# Fitting a helical minibinder to a bacteriocin immunity protein

The site on this target, a bacteriocin immunity protein from Gammaproteobacteria, poses a mixed chemical problem. Its helices display aromatic rings and a methionine among many carboxylates and a few arginines. A binder has to cover the nonpolar surface while leaving the neighboring charges either paired or in water.

Target sequence: MSNKSILERLLIEIKKYEAAPKDRDEFAARFTSAIEALEAIPYSVLQESRDWQYRIEMEGYFNEEGFESENEVVIPKLKNWVRDLIQKYS

Starting binder, 91 residues: SDEERKEIKKRLERYLKFVRRRKEDVKEDIEHTDSKEKKKKLKEILKMIEKLEKKVEKAIKDVEKGKYSKKKKLEILAFRAALFVAIEDVN

Backbone model:
């Protein structure tokens, strides 16, 4: 599977999560697995993806404690980050 | 109640697991980073993660003792926010 196909599929999954957030930890794991499946990417991209995984997982913890969700801010930024990857590494 | 306390403890333990995984990831990132400036920033982030780990460990103990409060939750949240700002500054 090409880098482009992996990333386009990932973008679809992110949009699905945005529309109906559920199974956050599973989504975060699938996000990281998709990035790890890319070929010929700099380690810095993997670093950034781990920061995204952490942010997604931790956002949910504080939402469960009654603090406002940051998804409306975080998920659009995540989509843009993936679009950048499509442009750079497809 | 005991049930509420157990639920809060479970949430903090899950959070602690994620913090510890992030700690190990940052250690690996430091090993794979050649930039002296970026490595220095990552080492500062590692210290902040270690502090967060200790704060969460203490929060779990405080829950067990019935001492966990909204003030202590807010302290962890504020530290987490500072950590995310520092992480964004590296990238």
């Amino acid at each position: 599977m090409s880098n482009k196909s992996i990333l386009e599929r990932l973008l679809i999954e992110i949009k699905k999560y945005e529309a109906a957030p559920k199974d956050r930890d599973e989504f975060a794991a699938r996000f990281t697995s998709a990035i790890e499946a890319l070929e010929a990417i700099p380690y810095s991209v993997l670093q950034e993806s781990r920061d995204w995984q952490y942010r997604i997982e931790m956002e949910g913890y504080f939402n469960e404690e009654g603090f406002e969700s940051e998804n409306e801010v975080v998920i659009p930024k995540l989509k843009n980050w993936v679009r950048d990857l499509i442009q750079k590494y497809s | 109640s005991d049930e509420e306390r157990k639920e809060i403890k479970k949430r903090l333990e899950r959070y602690l697991k994620f913090v510890r995984r992030r700690k190990e990831d940052v250690k690996e990132d430091i090993e794979h980073t050649d930039s002296k400036e970026k490595k220095k920033k990552l080492k500062e982030i590692l210290k902040m993660i270690e502090k967060l780990e200790k704060k969460v460990e203490k929060a779990i103990k405080d829950v067990e003792k019935g001492k966990y409060s909204k003030k202590k939750k807010l302290e962890i949240l504020a530290f987490r926010a500072a950590l995310f700002v520092a992480i964004e500054d590296v990238n």

Every structure here is predicted, and every binding outcome is inferred from those models rather than measured.

The binder initially engages mainly through helices 1 and 3. Its Y15, F18, L77, R80 and F84 lie against a patch formed by target Y54, M58, Y61, F62 and F67. Helix 1 also offers arginines to the target's acidic groups, while binder E28 and D29 pair with target R50. Each design is compared with the working design, the best one so far.

## Design 1: F18K/R22N

With F18K/R22N, computed binding goes down. Binder F18 had rested against target D25, E57 and M58, while R22 lay on target Y54 and formed a salt bridge with D51. The variant cannot be placed reliably, so its contacts are unknown. Losing either the ring or the ion pair could be responsible.

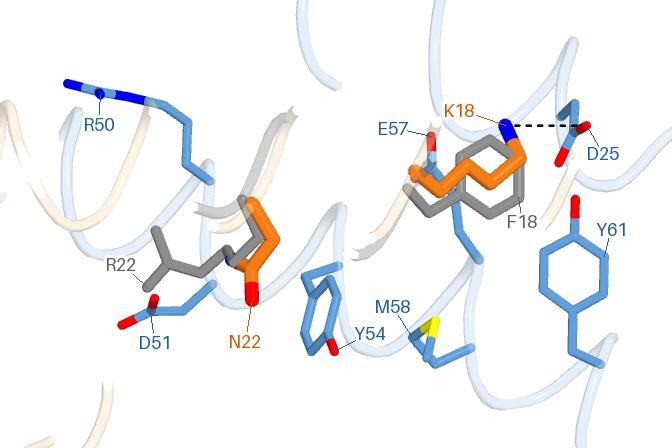
F18K/R22N near target D25, D51, Y54, E57 and M58, with old side chains gray, new ones orange and target residues blue. Only one of the repeated predictions is pictured each time, with dashes for its possible hydrogen bonds; some don't hold up in repeat predictions, and the text doesn't count them.

## Design 2: Y15F/L74Q

Y15F/L74Q is predicted to be tolerated, with no gain, and is not kept. Phenylalanine preserves the tyrosine's contacts with target M58 and Y61 but leaves F62, and glutamine touches target F67 as leucine did. Binder R80 also gains a salt bridge to target E70. The hydroxyl at position 15 appears dispensable.

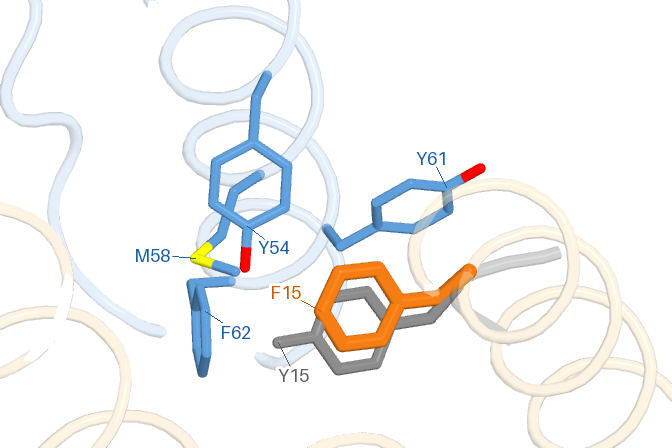
Y15F beside target Y54, M58, Y61 and F62.

## Design 3: R11A/K38T

The calculation disfavors R11A/K38T. Binder R11 had lain against target Y61 and paired with E65, and K38, on helix 2, had hydrogen-bonded to target Q47. No dependable complex emerges. Both replacements shorten a side chain and remove a positive charge facing an acidic target, so either may contribute.

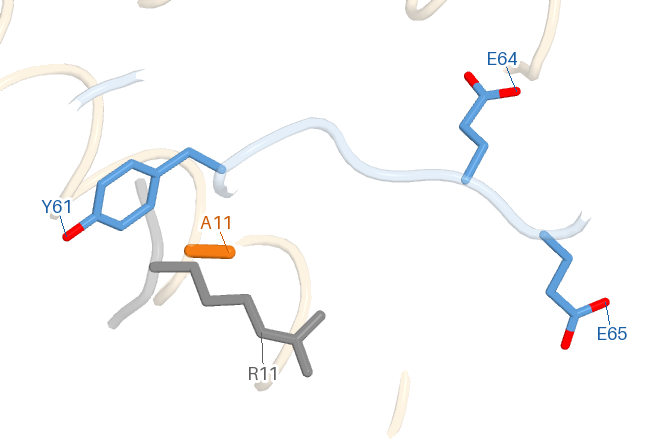
R11A with target Y61, E64 and E65.

## Design 4: R14S

R14S is predicted to diminish binding. The arginine had formed salt bridges with target D25 and E64, despite sitting near the like charge of target R24. The serine variant has no well-defined placement, which suggests that attraction to the carboxylates outweighs that repulsion.

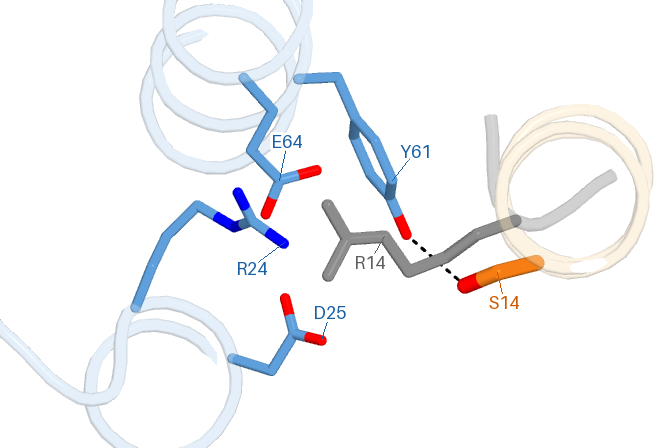
R14S among target R24, D25, Y61 and E64.

## Design 5: Y15V

The modelled interface deteriorates with Y15V. Tyrosine had spanned target M58, Y61 and F62, whereas valine leaves the docking uncertain. Since phenylalanine is tolerated here, hydrophobicity alone seems insufficient. Valine probably lacks the reach, and its branched beta carbon also suits a helix poorly.

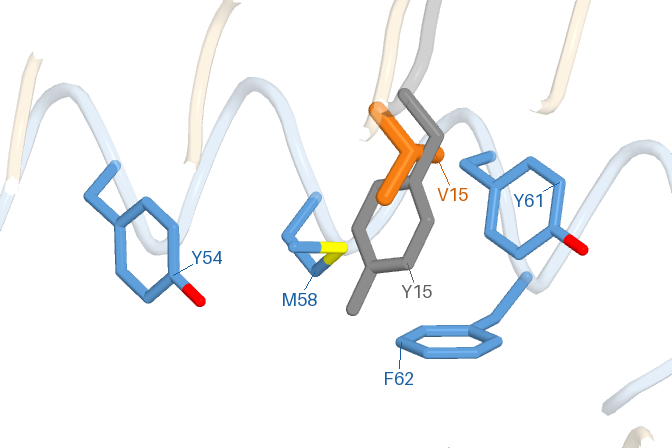
Y15V facing target Y54, M58, Y61 and F62.

## Design 6: D25W/F84M

D25W/F84M is predicted to be damaging. Binder D25 had touched target R50, and binder F84 had nestled against target Y54, R55 and M58. The new arrangement is too uncertain to read. A bulky indole may crowd the interface, or flexible methionine may substitute poorly for a flat ring.

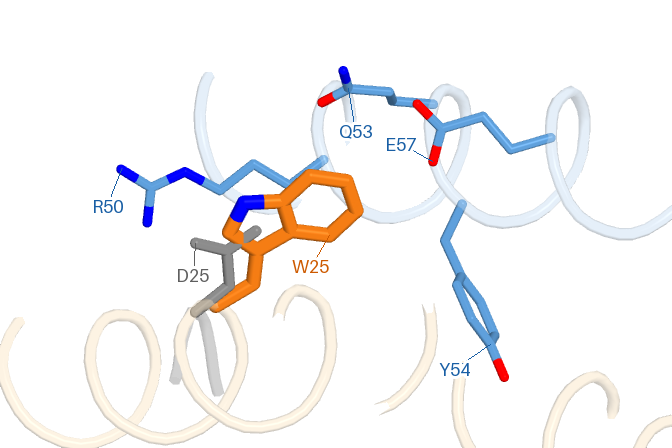
D25W, with the variant overlaid on the earlier design's pose, near target R50, Q53, Y54 and E57.

## Design 7: F84W

Computed binding goes down with F84W. The replacement keeps an aromatic ring where phenylalanine met target Y54, R55 and M58, yet yields no trustworthy binding geometry. A reasonable inference is that this spot selects for size and shape, and that tryptophan is too large.

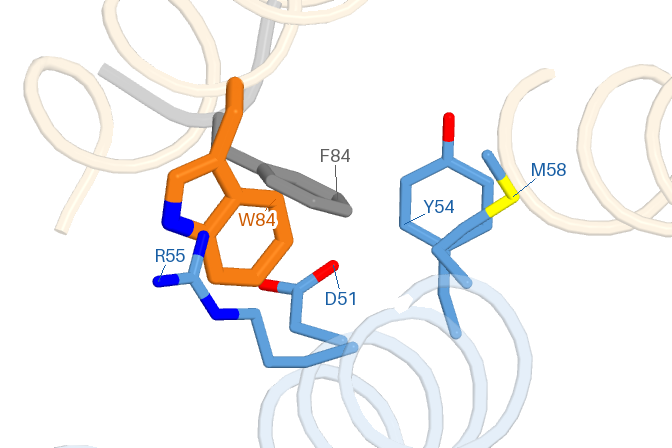
F84W next to target D51, Y54, R55 and M58.

## Design 8: R22I/R80D

R22I/R80D is disfavored by the calculation. Isoleucine cannot reproduce the salt bridge from binder R22 to target D51, and aspartate lacks the long chain that R80 laid across target M58 and F62. The pair also makes the binder more negative against an acidic surface. Without a credible model of the complex, these explanations cannot be separated.

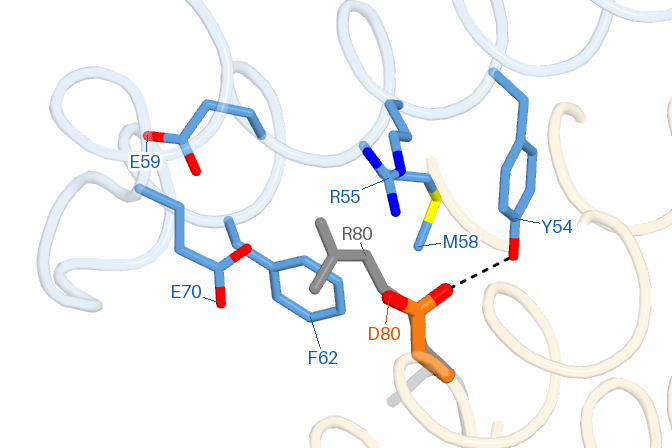
R80D amid target Y54, R55, M58, E59, F62 and E70.

## Design 9: Y15W

Y15W leaves computed binding about the same and is not adopted. Tryptophan retains the contact with target Y61 but gives up M58 and F62. Taken with the phenylalanine and valine results, this suggests that reaching Y61 is the main job of binder position 15.

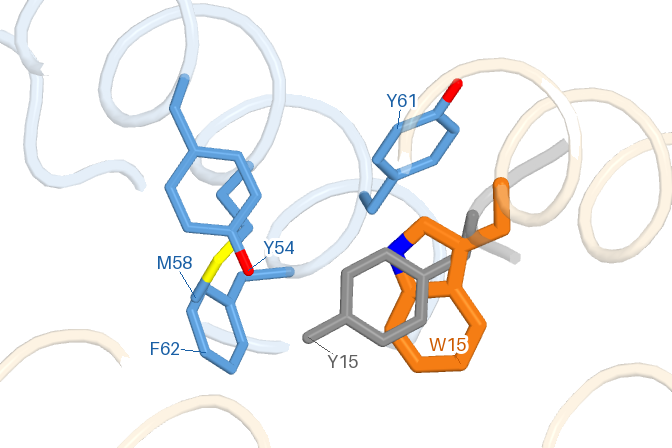
Y15W alongside target Y54, M58, Y61 and F62.

## Design 10: F18N/H32V

With F18N/H32V, the modelled interface deteriorates. The binder loses the F18 ring from target D25, E57 and M58, and the H32 ring from target Y43. Where the variant would sit is unclear. The smaller side chains plausibly cover less surface, though neither can be blamed alone. The starting sequence remains the working design.

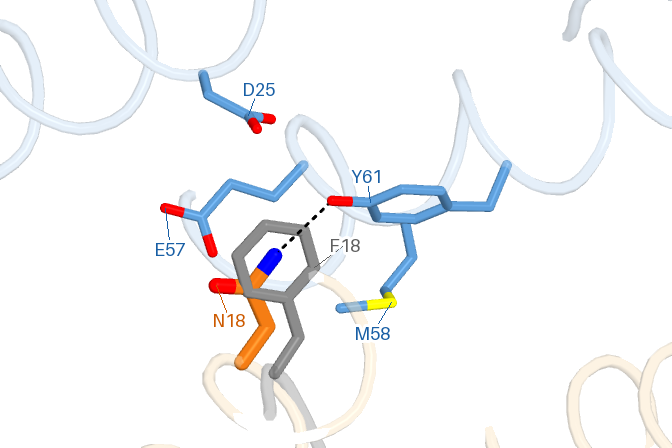
F18N near target D25, E57, M58 and Y61.

## Design 11: F18H/K73R

F18H/K73R is predicted to boost binding and becomes the working design. Histidine stays against target D25 and E57, leaves M58, and adds a hydrogen bond to that aspartate. A polar ring may suit these acidic neighbors better than phenylalanine does.

Binder R73 keeps the lysine's salt bridge to target E65. Elsewhere, binder R21 gains contact with target Q53, and binder N91 hydrogen-bonds to target Q47. Histidine shows the more visible change, but neither replacement is tested alone.

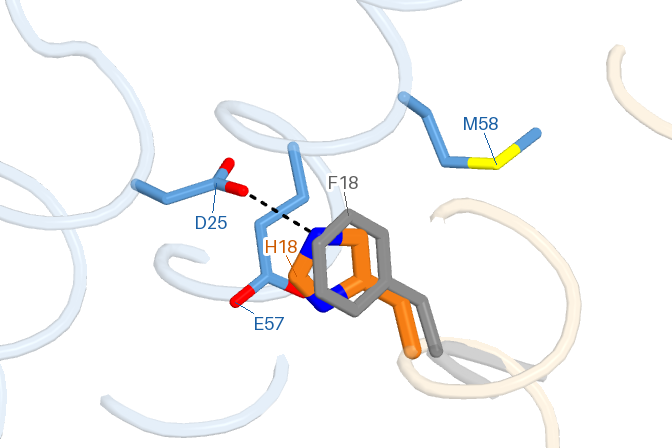
F18H with target D25, E57 and M58.

## Design 12: D25N

D25N is predicted to be neutral, so the working design stands. Asparagine leans on target R50 just as the binder's aspartate did. The negative charge apparently adds little, perhaps because binder E28 and D29 are already placed to pair with that arginine.

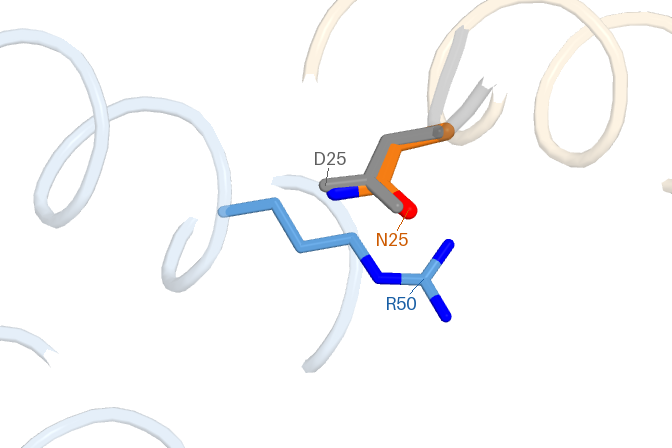
D25N beside target R50.

## Design 13: R11A/R21K

Computed binding goes down sharply with R11A/R21K. In the working design, R11 touches target E64 and pairs with E65, while R21 touches target Q53 and pairs with E57. The variant finds no convincing orientation. R11A has now appeared in two disfavored designs, which casts suspicion on it, although the lysine may also be costly.

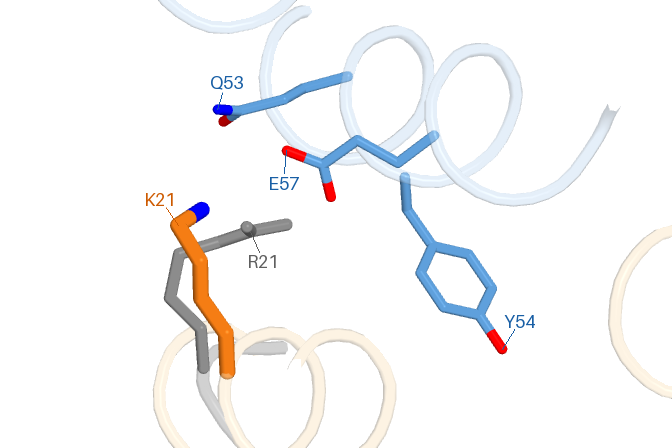
R21K facing target Q53, Y54 and E57.

## Design 14: R11K/I87L

R11K/I87L is predicted to be severely damaging. Both replacements look conservative: lysine keeps the charge that R11 offers target E65, and leucine is an isomer of the isoleucine resting on target D51. Even so, the complex is no longer modelled with confidence. Arginine's reach and broad hydrogen-bonding group may matter at position 11, or side-chain branching may matter at 87.

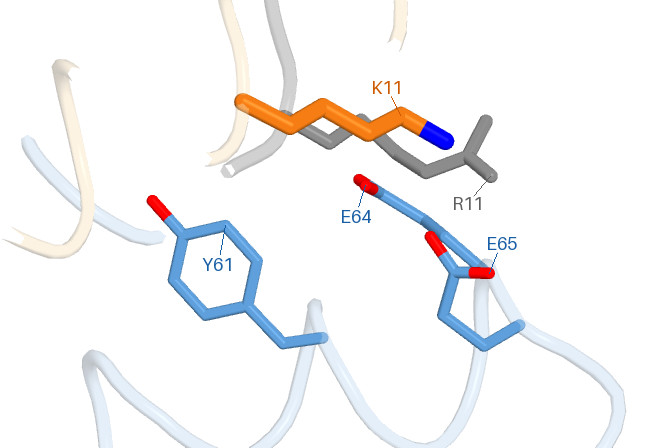
R11K near target Y61, E64 and E65.

## Design 15: Y15R/D25N

The modelled interface improves with Y15R/D25N, and both replacements are carried forward. Arginine gives up the tyrosine's contact with target M58, keeps Y61 and adds a salt bridge to E64. Binder N25 still touches target R50. Because D25N alone was neutral in the same background, Y15R is the likely cause, its long chain reaching the ring while its tip meets a carboxylate.

The binder also shifts. Its H18 gains a hydrogen bond to target Y61 and loses the one to target D25, while its E28 and D29 make new contacts with target Y43. Binder L12 leaves Y61, and binder R14 no longer pairs with E64.

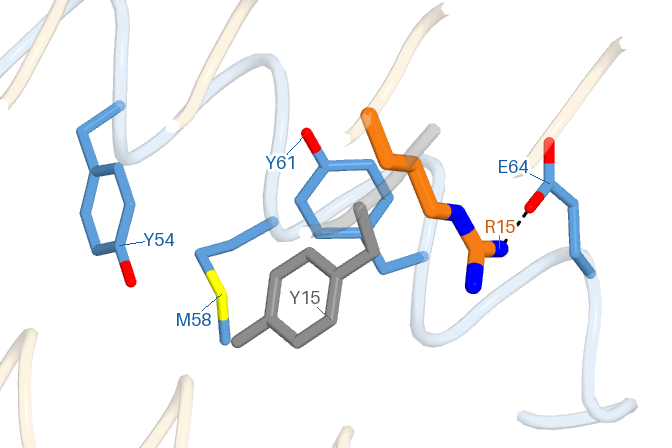
Y15R among target Y54, M58, Y61 and E64.

## Design 16: R80M

With R80M, computed binding goes up greatly, giving a new working design. Methionine keeps the backbone hydrogen bond with target Y54 and the contact with Y61, but not M58. Binder R15 gains a salt bridge to target E65, and binder H18 settles against Y61 and recovers its hydrogen bond to target D25.

The arginine had no salt bridge in the preceding working design, so methionine may spare the cost of holding an unpaired charge on a nonpolar patch. The earlier aspartate would have offered no such relief.

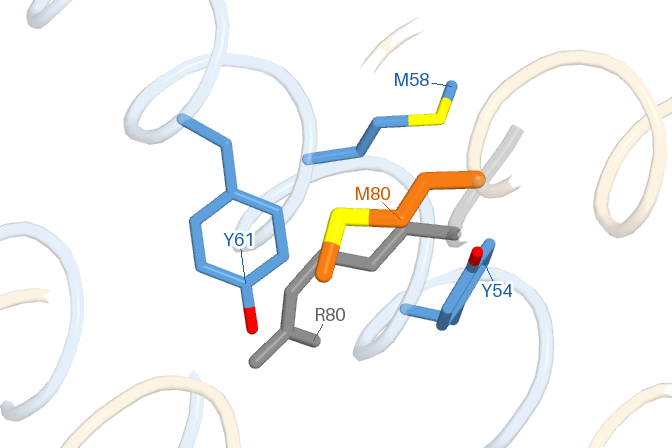
R80M alongside target Y54, M58 and Y61.

## Design 17: R14K/N25Y

R14K/N25Y makes little difference to predicted binding and is not retained. Lysine preserves the salt bridge to target D25, and tyrosine stays on target R50 while adding a hydrogen bond to Q53. Binder R22 and F84 gain contact with target Y54 and D51, respectively. These gains may be offset as binder H18 loses its hydrogen bond to target D25, and binder R21 and R22 lose their packing against Q53 and D51.

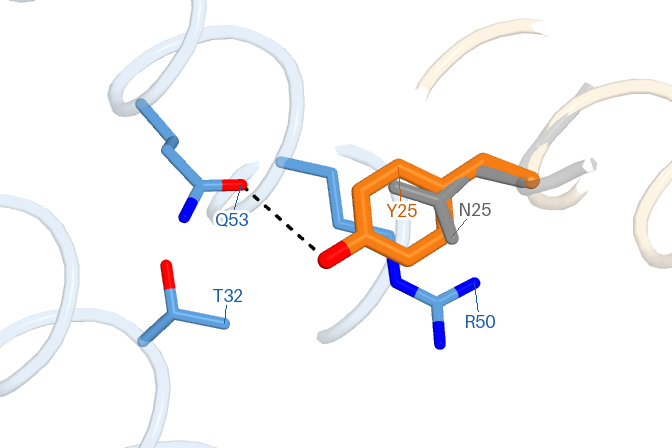
N25Y with target T32, R50 and Q53.

## The resulting binder

The best design overall is design 16, which carries Y15R/F18H/D25N/K73R/R80M. It is predicted to bind far better than the start, and its interface is modelled with confidence.

Final sequence: SDEERKEIKKRLERRLKHVRRRKENVKEDIEHTDSKEKKKKLKEILKMIEKLEKKVEKAIKDVEKGKYSKKKRLEILAFMAALFVAIEDVN

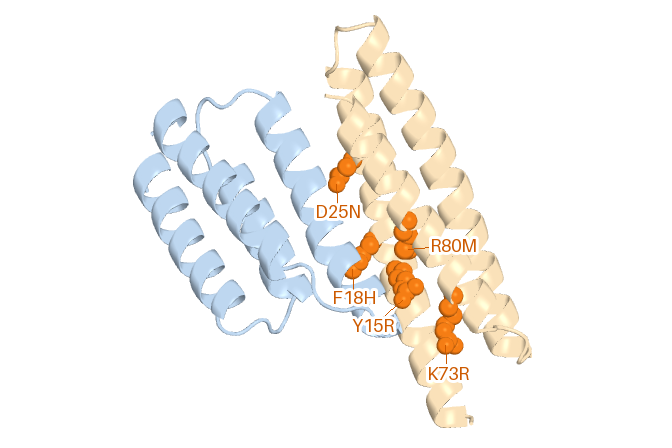
The final complex, with the target pale blue, the binder pale orange and side chains that differ from the start as orange spheres.

## What this target wants from a binder

The predictions favor long, positive side chains along helix 1. Binder R14 pairs with target D25, R15 with E64 and E65, R21 with E57, and R22 with D51. Position 14 appears to accept lysine, and position 15 seems to need enough length to reach target Y61. Arginine is the safer choice at 11, as is a ring such as histidine at 18, though both conclusions rest on paired replacements. Farther along, binder E28 and D29 engage target Y43 and R50, while binder position 25 needs no charge.

On helix 3, the models favor uncharged side chains over the target's aromatic patch: methionine at 80 and phenylalanine at 84, flanked by L77, L83 and I87. At the edge, binder R73 pairs with target E65.

The calculations argue against serine at 14, valine at 15, charge at 80 and a larger ring at 84. Overall, they favor a closely fitting nonpolar center, with charges placed where an opposite charge is within reach.